Designing a minibinder for a sponge epidermal differentiation-specific protein-like target

The starting design is a 75-residue minibinder that lays its first strand along a target strand, joined by backbone hydrogen bonds. The target is the epidermal differentiation-specific protein-like from Halichondria panicea, possibly just one domain of it.

Target sequence: MGNDVISSVRLRKPDIVLYEHAGYKGQTLPLTEATPNFIPLGFNDKASSIEVTSGKWTVYQDVNYKGKSLILGVGKYDIDYITKNLGNDVISSARPAEISLFEHANYDGKRMQLSKDTPTLVPLGFNDIVSSIEVIFGDWTVYEHVDYKGKSLDLKVGKYDIDYIKTNLGNDVISSVRLTP

Starting binder: QLFFDIINKNGDPIGMISFDKNTKTLKIKEFGKEKIIYKVSKKDGKIYLTKDGKTIDLKKIINDKKLEKILKKLV

Modelled complex:
Amino acid sequence: MGNDVISSVRLRKPDIVLYEHAGYKGQTLPLTEATPNFIPLGFNDKASSIEVTSGKWTVYQDVNYKGKSLILGVGKYDIDYITKNLGNDVISSARPAEISLFEHANYDGKRMQLSKDTPTLVPLGFNDIVSSIEVIFGDWTVYEHVDYKGKSLDLKVGKYDIDYIKTNLGNDVISSVRLTP
Amino acid sequence: QLFFDIINKNGDPIGMISFDKNTKTLKIKEFGKEKIIYKVSKKDGKIYLTKDGKTIDLKKIINDKKLEKILKKLV
């Protein structure tokens, strides 16, 4: 129905920008989502410097998140860092850390996929309803209260159904989520 | 490309929009919803969004003056 019209937006920076040249110069590839193949984007094996402004990103030597990789938090990474830790002009794919929160047990019902620190689930409609969780990539911590307060549970890649969450944190109590510090 | 947060009355991000100037493609991803992709066009100074052969006024999907102004310049 028409009452779901988006009425307010705000210009934002991309989450990660890959640059053709050292010193954050040249052609750019700005991303906000997992990107399994840089070839059709004209950016395969071109990146020499990288800026991450949001999330935690992994860049990969090969397409489809394969090969040698490098994990990058928020910051700037010039050619010396990339060459030392991964190699020169070898990046072909990238993805952010990601977690899926599910309304029901057994990974069912409404799904909320997040790729960054989320200090409150209230405006997203997911406060105190999460019953199962899938960590798609990265290490995540879920919290009882907003602003990363209260009892917490650290989760690595994998699936966590309602019994695991109840035992280790509590029933329907998750209010905030972030990348494990 | 250009990126926007969809924000609620308190300024909290509740989704994202991206616009690709080269393909004239607008992507909308609200948290908890499937991503929607539109082709953007301009006719008689108005911005339209097309998906699956159906065209609709931008304002029926997104009613934000800043985004409308930007799309009018780029489309």
């Amino acid at each position: 129905m028409g009452n779901d019209v988006i009425s307010s937006v705000r210009l934002r920076k991309p989450d990660i920008v890959l640059y053709e040249h050292a010193g954050y110069k040249g052609q750019t590839l700005p991303l906000t989502e997992a990107t399994p193949n840089f070839i059709p984007l004209g950016f395969n094996d071109k990146a020499s410097s990288i800026e991450v402004t949001s999330g935690k990103w992994t860049v990969y030597q090969d397409v489809n998140y394969k090969g040698k990789s490098l994990i990058l938090g928020v910051g700037k990474y010039d050619i010396d860092y990339i060459t030392k830790n991964l190699g020169n002009d070898v990046i072909s794919s990238a993805r952010p850390a990601e977690i899926s929160l599910f309304e029901h047990a057994n990974y069912d019902g409404k799904r909320m996929q997040l790729s960054k620190d989320t200090p409150t689930l209230v405006p997203l409609g997911f406060n105190d309803i999460v019953s199962s969780i899938e960590v798609i990539f990265g290490d995540w911590t879920v919290y009882e209260h907003v602003d990363y307060k209260g009892k917490s549970l650290d989760l690595k890649v994998g699936k966590y159904d309602i019994d695991y969450i109840k035992t280790n944190l509590g029933n329907d109590v998750i209010s905030s989520v972030r990348l494990t510090p | 490309q250009l990126f926007f947060d969809i924000i609620n009355k308190n300024g909290d991000p509740i989704g994202m929009i991206s616009f690709d100037k080269n393909t004239k493609t607008l992507k909308i991803k609200e948290f908890g919803k499937e991503k929607i992709i539109y082709k953007v066009s301009k006719k008689d100074g108005k911005i339209y969004l097309t998906k699956d052969g159906k065209t609709i006024d931008l304002k029926k999907i997104i009613n934000d003056k800043k985004l409308e102004k930007i799309l009018k310049k780029l489309v």

Binder residues Phe3, Asp5 and Ile7 pair with target Arg12, Arg10 and Ser8, respectively. Binder loops reach target Ile6 and a patch around target Met112 and Leu124. All structures and outcomes here are model predictions, and experiments might show something different. Every mutation is in the binder, and each mutant is made from and compared with the reference, the best design so far.

1. What do Met16Lys, Lys35Arg and Ile61Leu do together? Result: The mutant ranks lower. Met16 packs against target Arg12 and Thr32, whereas Lys16 hydrogen-bonds to the Thr32 backbone and brings positive charge near Arg12. Arg35 keeps the salt bridge to target Glu33, and Leu61 the backbone bond to target Ile6. Binder Phe31 loses target Leu124, but no single cause stands out.

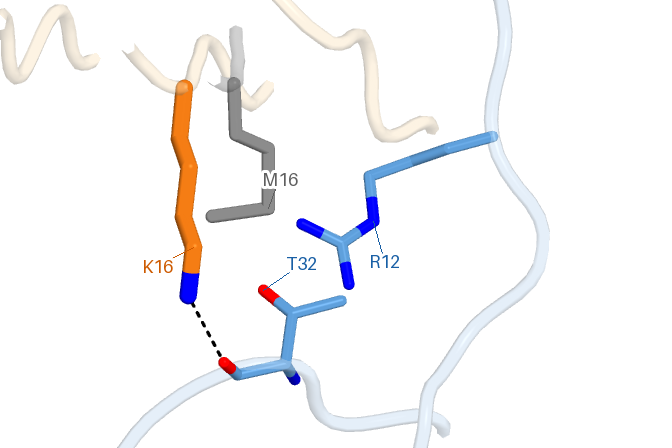
Met16Lys beside target Arg12 and Thr32, with the old side chain gray, the new one orange and target residues blue. The close-ups each come from a single predicted structure, whose polar contacts are dashed; the discussion ignores those that don't recur across predictions.

2. How does Phe3Gln with Ile7Val fare? Result: It is far less likely to bind, by the model, and cannot be placed reliably. In the reference, Phe3 lies against target Arg12, Pro14, Pro30 and Thr32, and Ile7 against target Ser8 and Arg10. Both replacements offer less nonpolar surface, which may explain the loss.

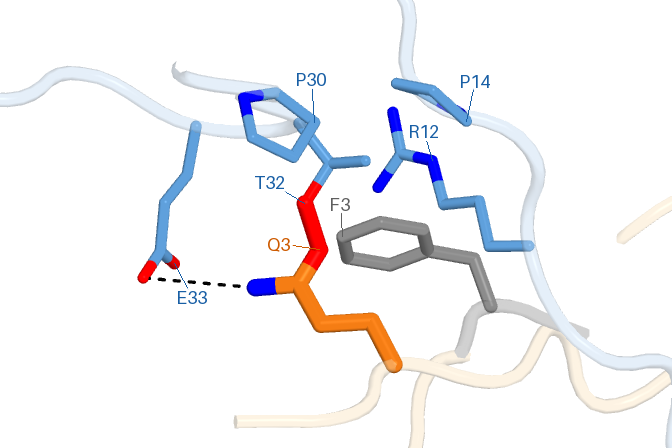
Phe3Gln with target Arg12, Pro14, Pro30 and Thr32.

3. What follows from Pro13Val, Ile61Leu and Leu67Phe? Result: The ranking is about unchanged, and the reference stays. Position 13 remains peripheral, and Leu61 keeps its backbone bond. Phe67 packs against target Val9, which Leu67 only grazes, but hydrogen bonds from binder Gly11 and Lys66 disappear, perhaps offsetting the gain.

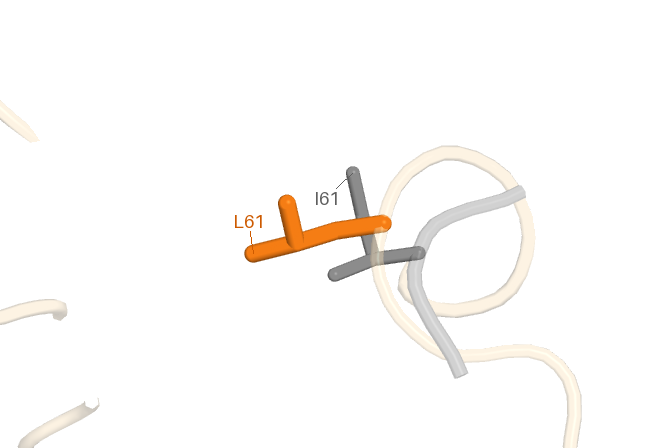
Ile61Leu, with no target residue near enough to draw.

4. What happens with Ile6Ala and Met16Lys? Result: The mutant comes out far ahead in the prediction and becomes the reference. Ala6 still touches target Ile6, while Lys16 both packs on target Thr32 and bonds to its backbone, despite nearby Arg12. The binder shifts, giving up some loop contacts, and the backbones of its Ile7 and Lys9 gain hydrogen bonds to target Ser7. Since Lys16 also appears in lower-ranked mutant 1, a plausible reading is that the small alanine lets the strands pair further, though it is not tested alone.

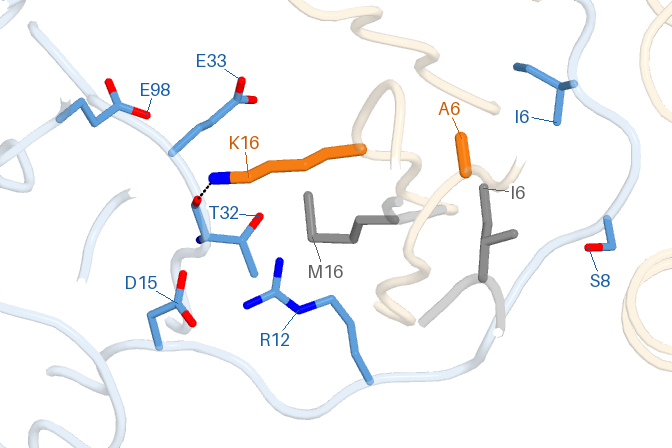
Met16Lys and Ile6Ala with target Ile6, Ser8, Arg12 and Thr32.

5. How do Asp12Leu, Asp64Asn and Leu67Phe affect the complex? Result: They are predicted to stabilize it, and all three join the reference. Asp12 has no lasting contact, whereas Leu12 reaches target Met112 and Phe126, nonpolar partners suited to leucine. Asn64 hydrogen-bonds to the backbone of target Ser7, where Asp64 bonds to that of Val9. Phe67, like the leucine before it, rests on target Val9. The gain belongs to the set.

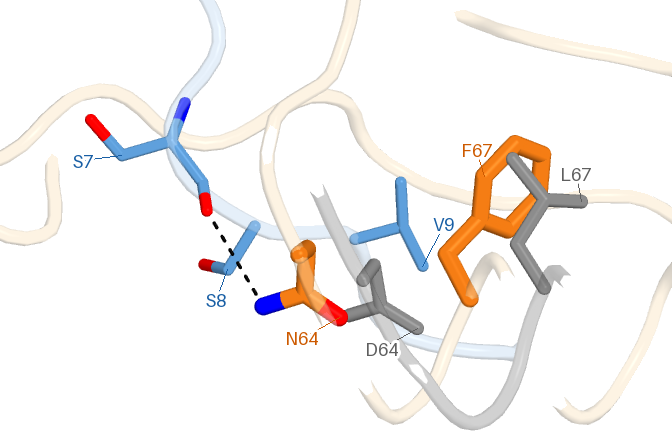
Asp64Asn and Leu67Phe with target Ser7, Ser8 and Val9.

6. What about Phe3Leu with Leu12Phe? Result: The mutant ranks far lower, with no dependable placement. It removes the ring lying against target Pro14 and Pro30 and enlarges the side chain facing target Met112 and Phe126. Both positions stay hydrophobic, so shape may matter at one or both.

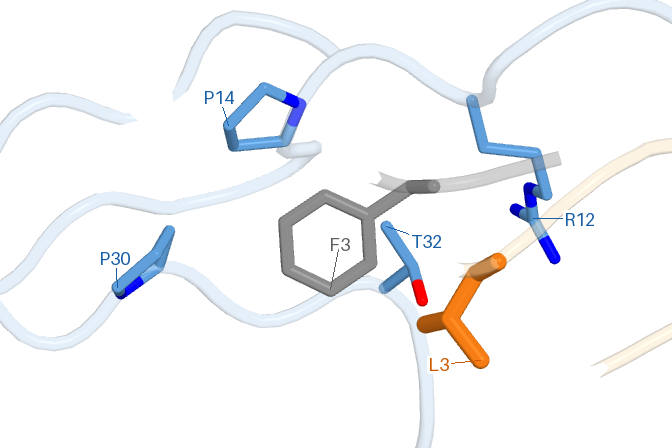
Phe3Leu with target Arg12, Pro14, Pro30 and Thr32.

7. What is the effect of Ile7Glu, Phe31Asn and Phe67Leu? Result: The modelled interaction gets much weaker. Glu7 keeps the strand pairing, but trades packing for a hydrogen bond to target Ser8 and a salt bridge to target Arg10. Asn31 still touches target Gln113 but loses Phe31's backbone bond to target Arg111. Leu67 stays on target Val9. The new polar bonds apparently cannot offset the lost hydrophobic bulk.

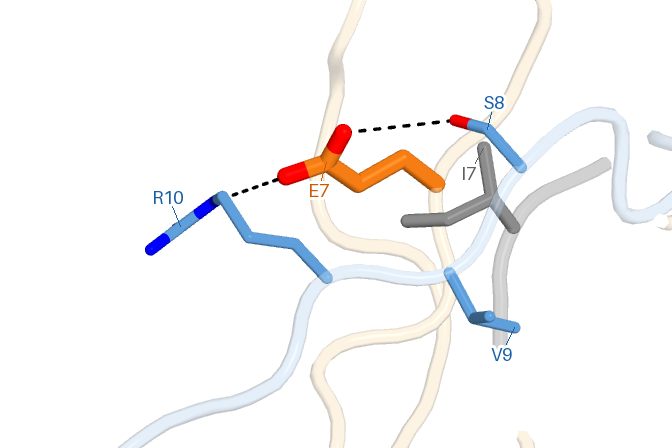
Ile7Glu with target Ser8, Val9 and Arg10.

8. How does Ile7Glu do alongside Glu30Phe? Result: This pair comes out behind in the prediction. Glu7 again replaces packing with polar bonds to target Ser8 and Arg10, while Phe30 touches target Ile6 as Glu30 does. Binder Leu12 loses target Met112. An exposed salt bridge competes with water and may be worth less than the packing it replaces.

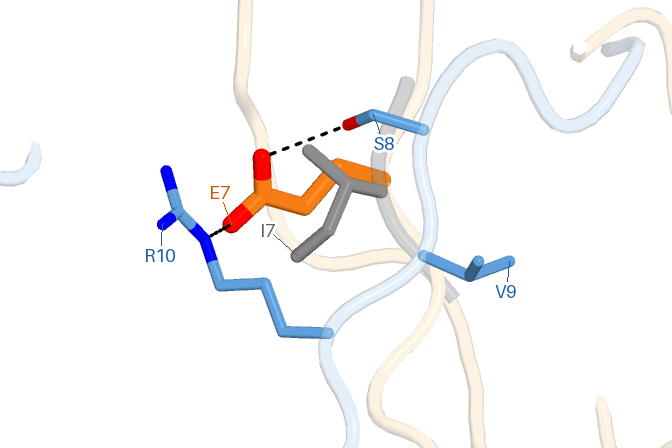
Ile7Glu near target Ser8, Val9 and Arg10.

9. What do Phe4Tyr, Asp5Pro and Phe31Tyr bring? Result: Binding is far less likely, by the model, and the binder's position is uncertain. Proline lacks the backbone NH used in strand pairing and the charge with which Asp5 bridges target Arg10 and Arg12, making it a natural suspect. The tyrosines also add hydroxyls where Phe4 meets target Val9 and Leu11 and Phe31 meets target Gln113.

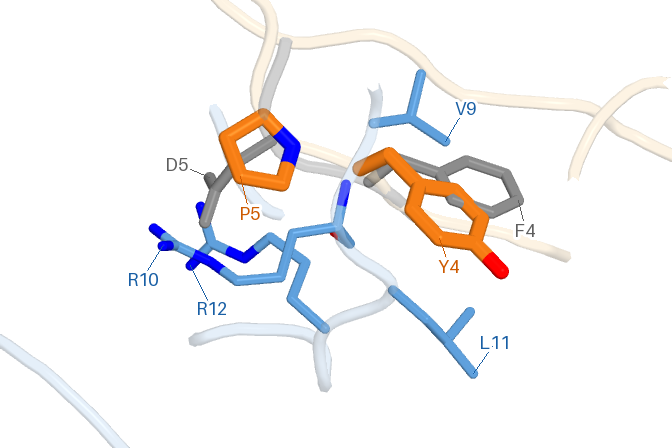
Asp5Pro and Phe4Tyr, laid onto the reference pose, with target Val9, Arg10, Leu11 and Arg12.

10. How do Ala6Leu, Ile7Tyr and Lys29Phe compare with the reference? Result: They rank far lower. Leu6 adds target Val9 to its contact with target Ile6, and Phe29 settles against target Glu33, which Lys29 hardly reaches. Tyr7 keeps the pairing but stops packing on target Ser8. The binder loses the salt bridges from its Asp5 to target Arg10 and its Lys35 to target Glu33, suggesting that added bulk disturbs the fit.

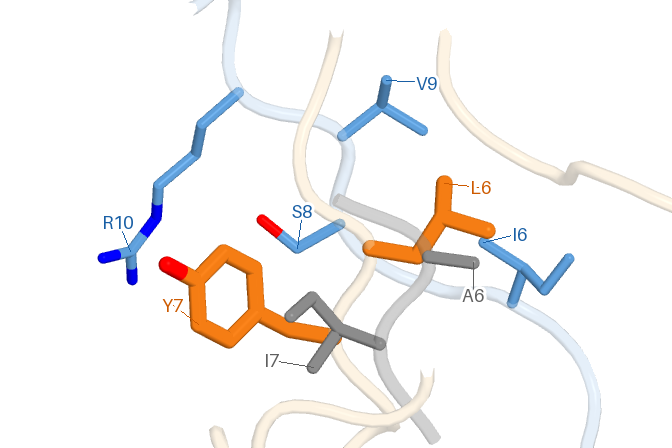
Ile7Tyr and Ala6Leu with target Ile6, Ser8, Val9 and Arg10.

11. What comes of Phe3Tyr and Asn8Phe? Result: The mutant falls far behind in the prediction, and no trustworthy pose emerges. Tyr3 adds a hydroxyl to the ring beside target Pro14 and Pro30, and the Phe8 side chain cannot replace Asn8's hydrogen bond to target Asp4. Either could be responsible.

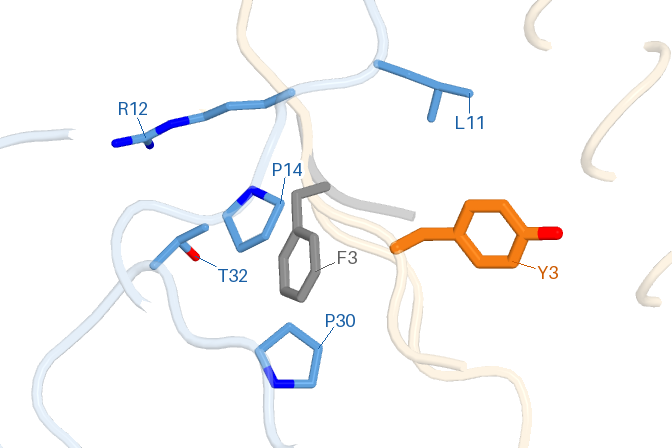
Phe3Tyr with target Leu11, Arg12, Pro14, Pro30 and Thr32.

12. What happens with Ile7Leu and Asn8Gln? Result: They are predicted to destabilize the complex greatly. Leu7 still packs on target Ser8 and Arg10, but its backbone and that of binder Lys9 lose their bonds to target Ser7. The longer Gln8 misses target Asp4. This end of the pairing seems sensitive to side-chain branching, length or both.

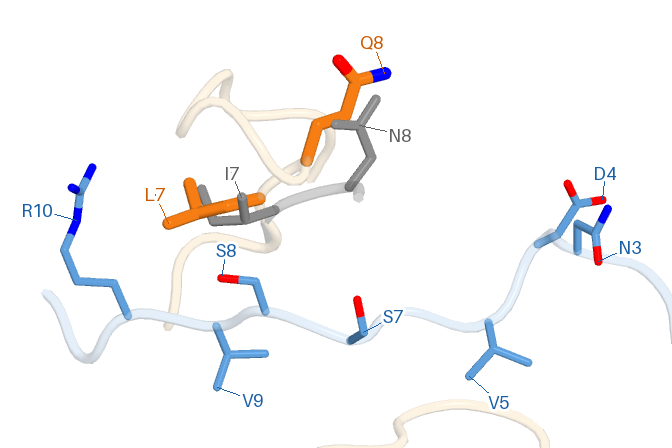
Ile7Leu and Asn8Gln with target Asp4, Ser7, Ser8 and Arg10.

13. How does Leu2Ala with Lys35Arg perform? Result: The modelled interaction becomes far weaker. Leu2 packs against target Leu11, while Ala2 makes no stable contact. Arg35 preserves the salt bridge to target Glu33, and binder Leu12 loses target Met112. Lost packing is a plausible cause, but Arg35 also occurs in mutant 1 and may contribute.

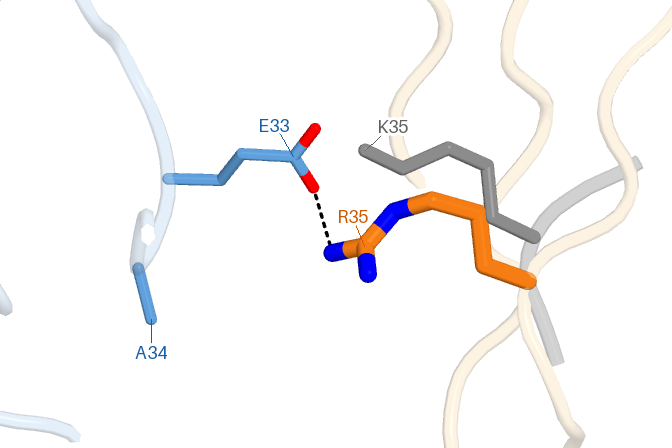
Lys35Arg with target Glu33 and Ala34.

14. What do Phe4Leu, Asp5Glu and Ala6Thr change? Result: The mutant ranks far below the reference. Leu4 and Thr6 keep their predecessors' partners, but Glu5 bridges only target Arg10, dropping Arg12. The bonds from binder Ile7 and Lys9 to target Ser7, gained in mutant 4, vanish. This fits the idea that position 6 needs to be small, without isolating it.

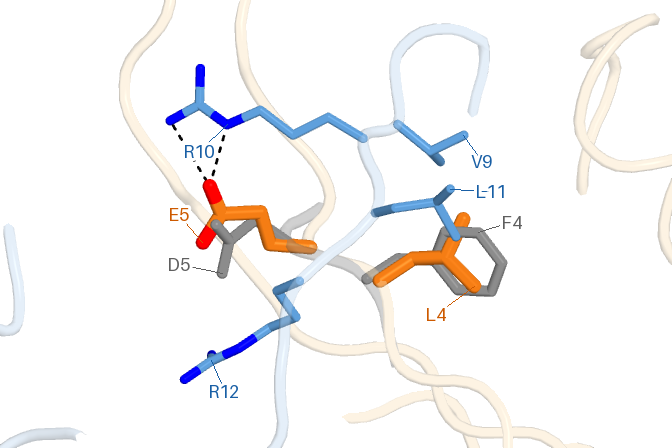
Asp5Glu and Phe4Leu with target Val9, Arg10, Leu11 and Arg12.

15. How do Phe31Gln, Asn63Thr and Phe67Tyr fare? Result: The model finds binding much less likely and gives no reliable arrangement. Asn63 only brushes the target, so the likelier causes are removing the ring beside target Gln113 or adding a hydroxyl near nonpolar target Val9.

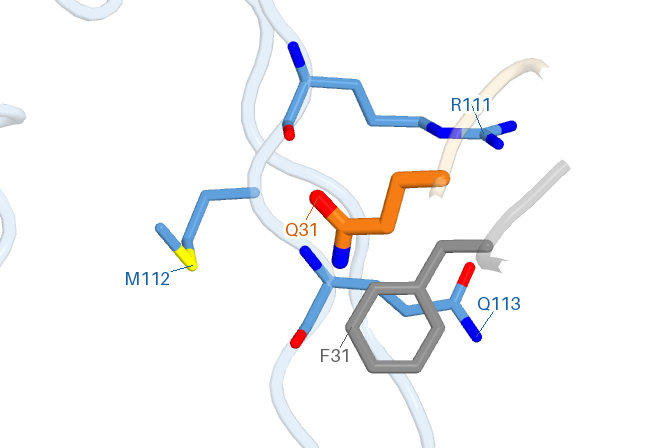
Phe31Gln with target Arg111, Met112 and Gln113.

16. What do Phe31Asn and Phe67Leu do as a pair? Result: They come out far behind in the prediction. Asn31 loses the backbone bond to target Arg111 and scarcely meets Gln113, while binder Leu12 leaves target Met112 and Phe126. Leu67 retains target Val9, so position 31 looks the likelier cause. These two mutations from mutant 7 thus give a large drop even without Ile7Glu.

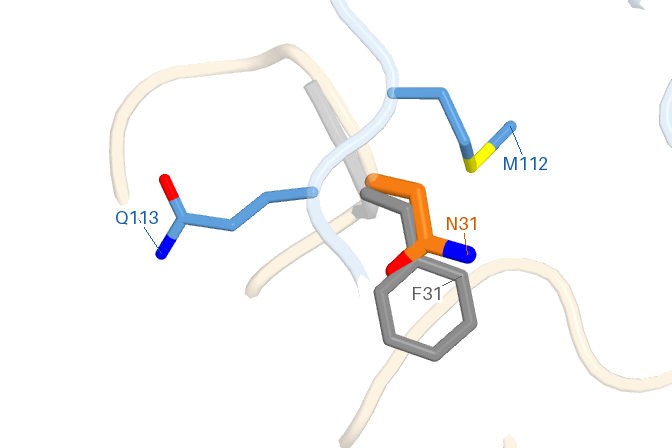
Phe31Asn with target Met112 and Gln113, the old binder laid onto the new pose.

17. What is the effect of Phe3Glu and Ile62Gln? Result: The mutant ranks far lower and has no convincing pose. Glutamate could attract target Arg12, but is a poor substitute for a ring against target Pro14 and Pro30. Gln62 also makes a hydrophobic contact with target Ile6 more polar. Both plausibly cost packing.

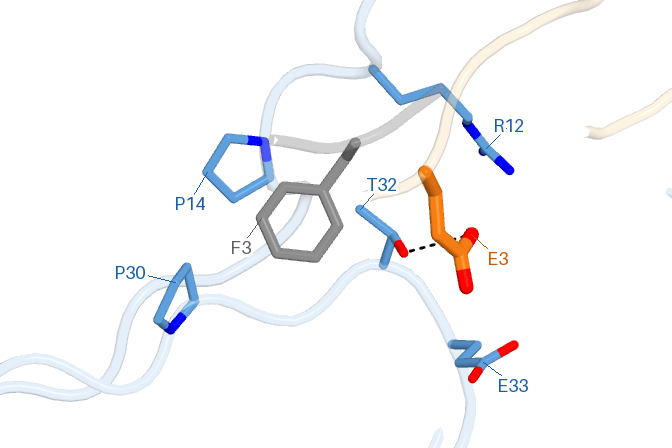
Phe3Glu with target Arg12, Pro14, Pro30 and Thr32.

The best design is mutant 5, carrying Ile6Ala, Asp12Leu, Met16Lys, Asp64Asn and Leu67Phe. It ranks far above the start, and its interface is predicted with confidence.

Final binder: QLFFDAINKNGLPIGKISFDKNTKTLKIKEFGKEKIIYKVSKKDGKIYLTKDGKTIDLKKIINNKKFEKILKKLV

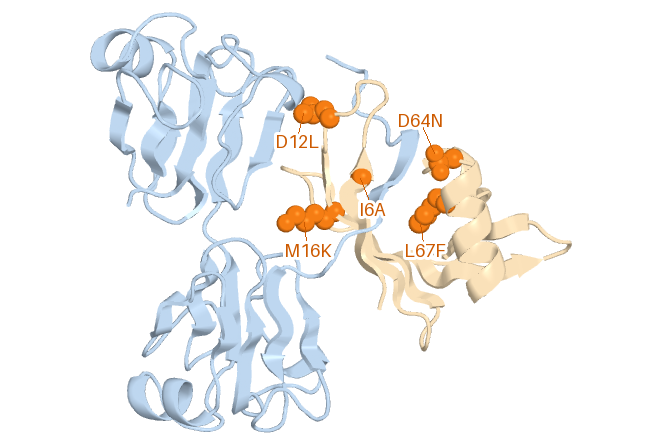
The final complex, with the target pale blue, the binder pale orange and side chains that differ from the start as orange spheres.

The predictions favor a binder whose first strand pairs with the target from Ser7 to Arg12. Along that binder strand they favor leucine at 2 and phenylalanine at 4 against target Leu11, phenylalanine at 3 against the target prolines, and aspartate at 5 by the two target arginines. A small alanine at 6, isoleucine at 7 and asparagine at 8, bonded to target Asp4, complete the stretch.

Around it, they favor binder Leu12 on target Met112 and Phe126, Phe31 by target Gln113, and hydrophobic groups at binder positions 62 and 67 against target Ile6 and Val9. Binder Lys16, Lys35 and Asn64 supply polar links to target Thr32, Glu33 and Ser7.

Because mutations come in groups, each preference is an inference. On that evidence, the predictions argue against replacing binder Phe3 or Phe31, enlarging position 6, putting proline in the pairing strand, or trading Ile7's packing for a salt bridge.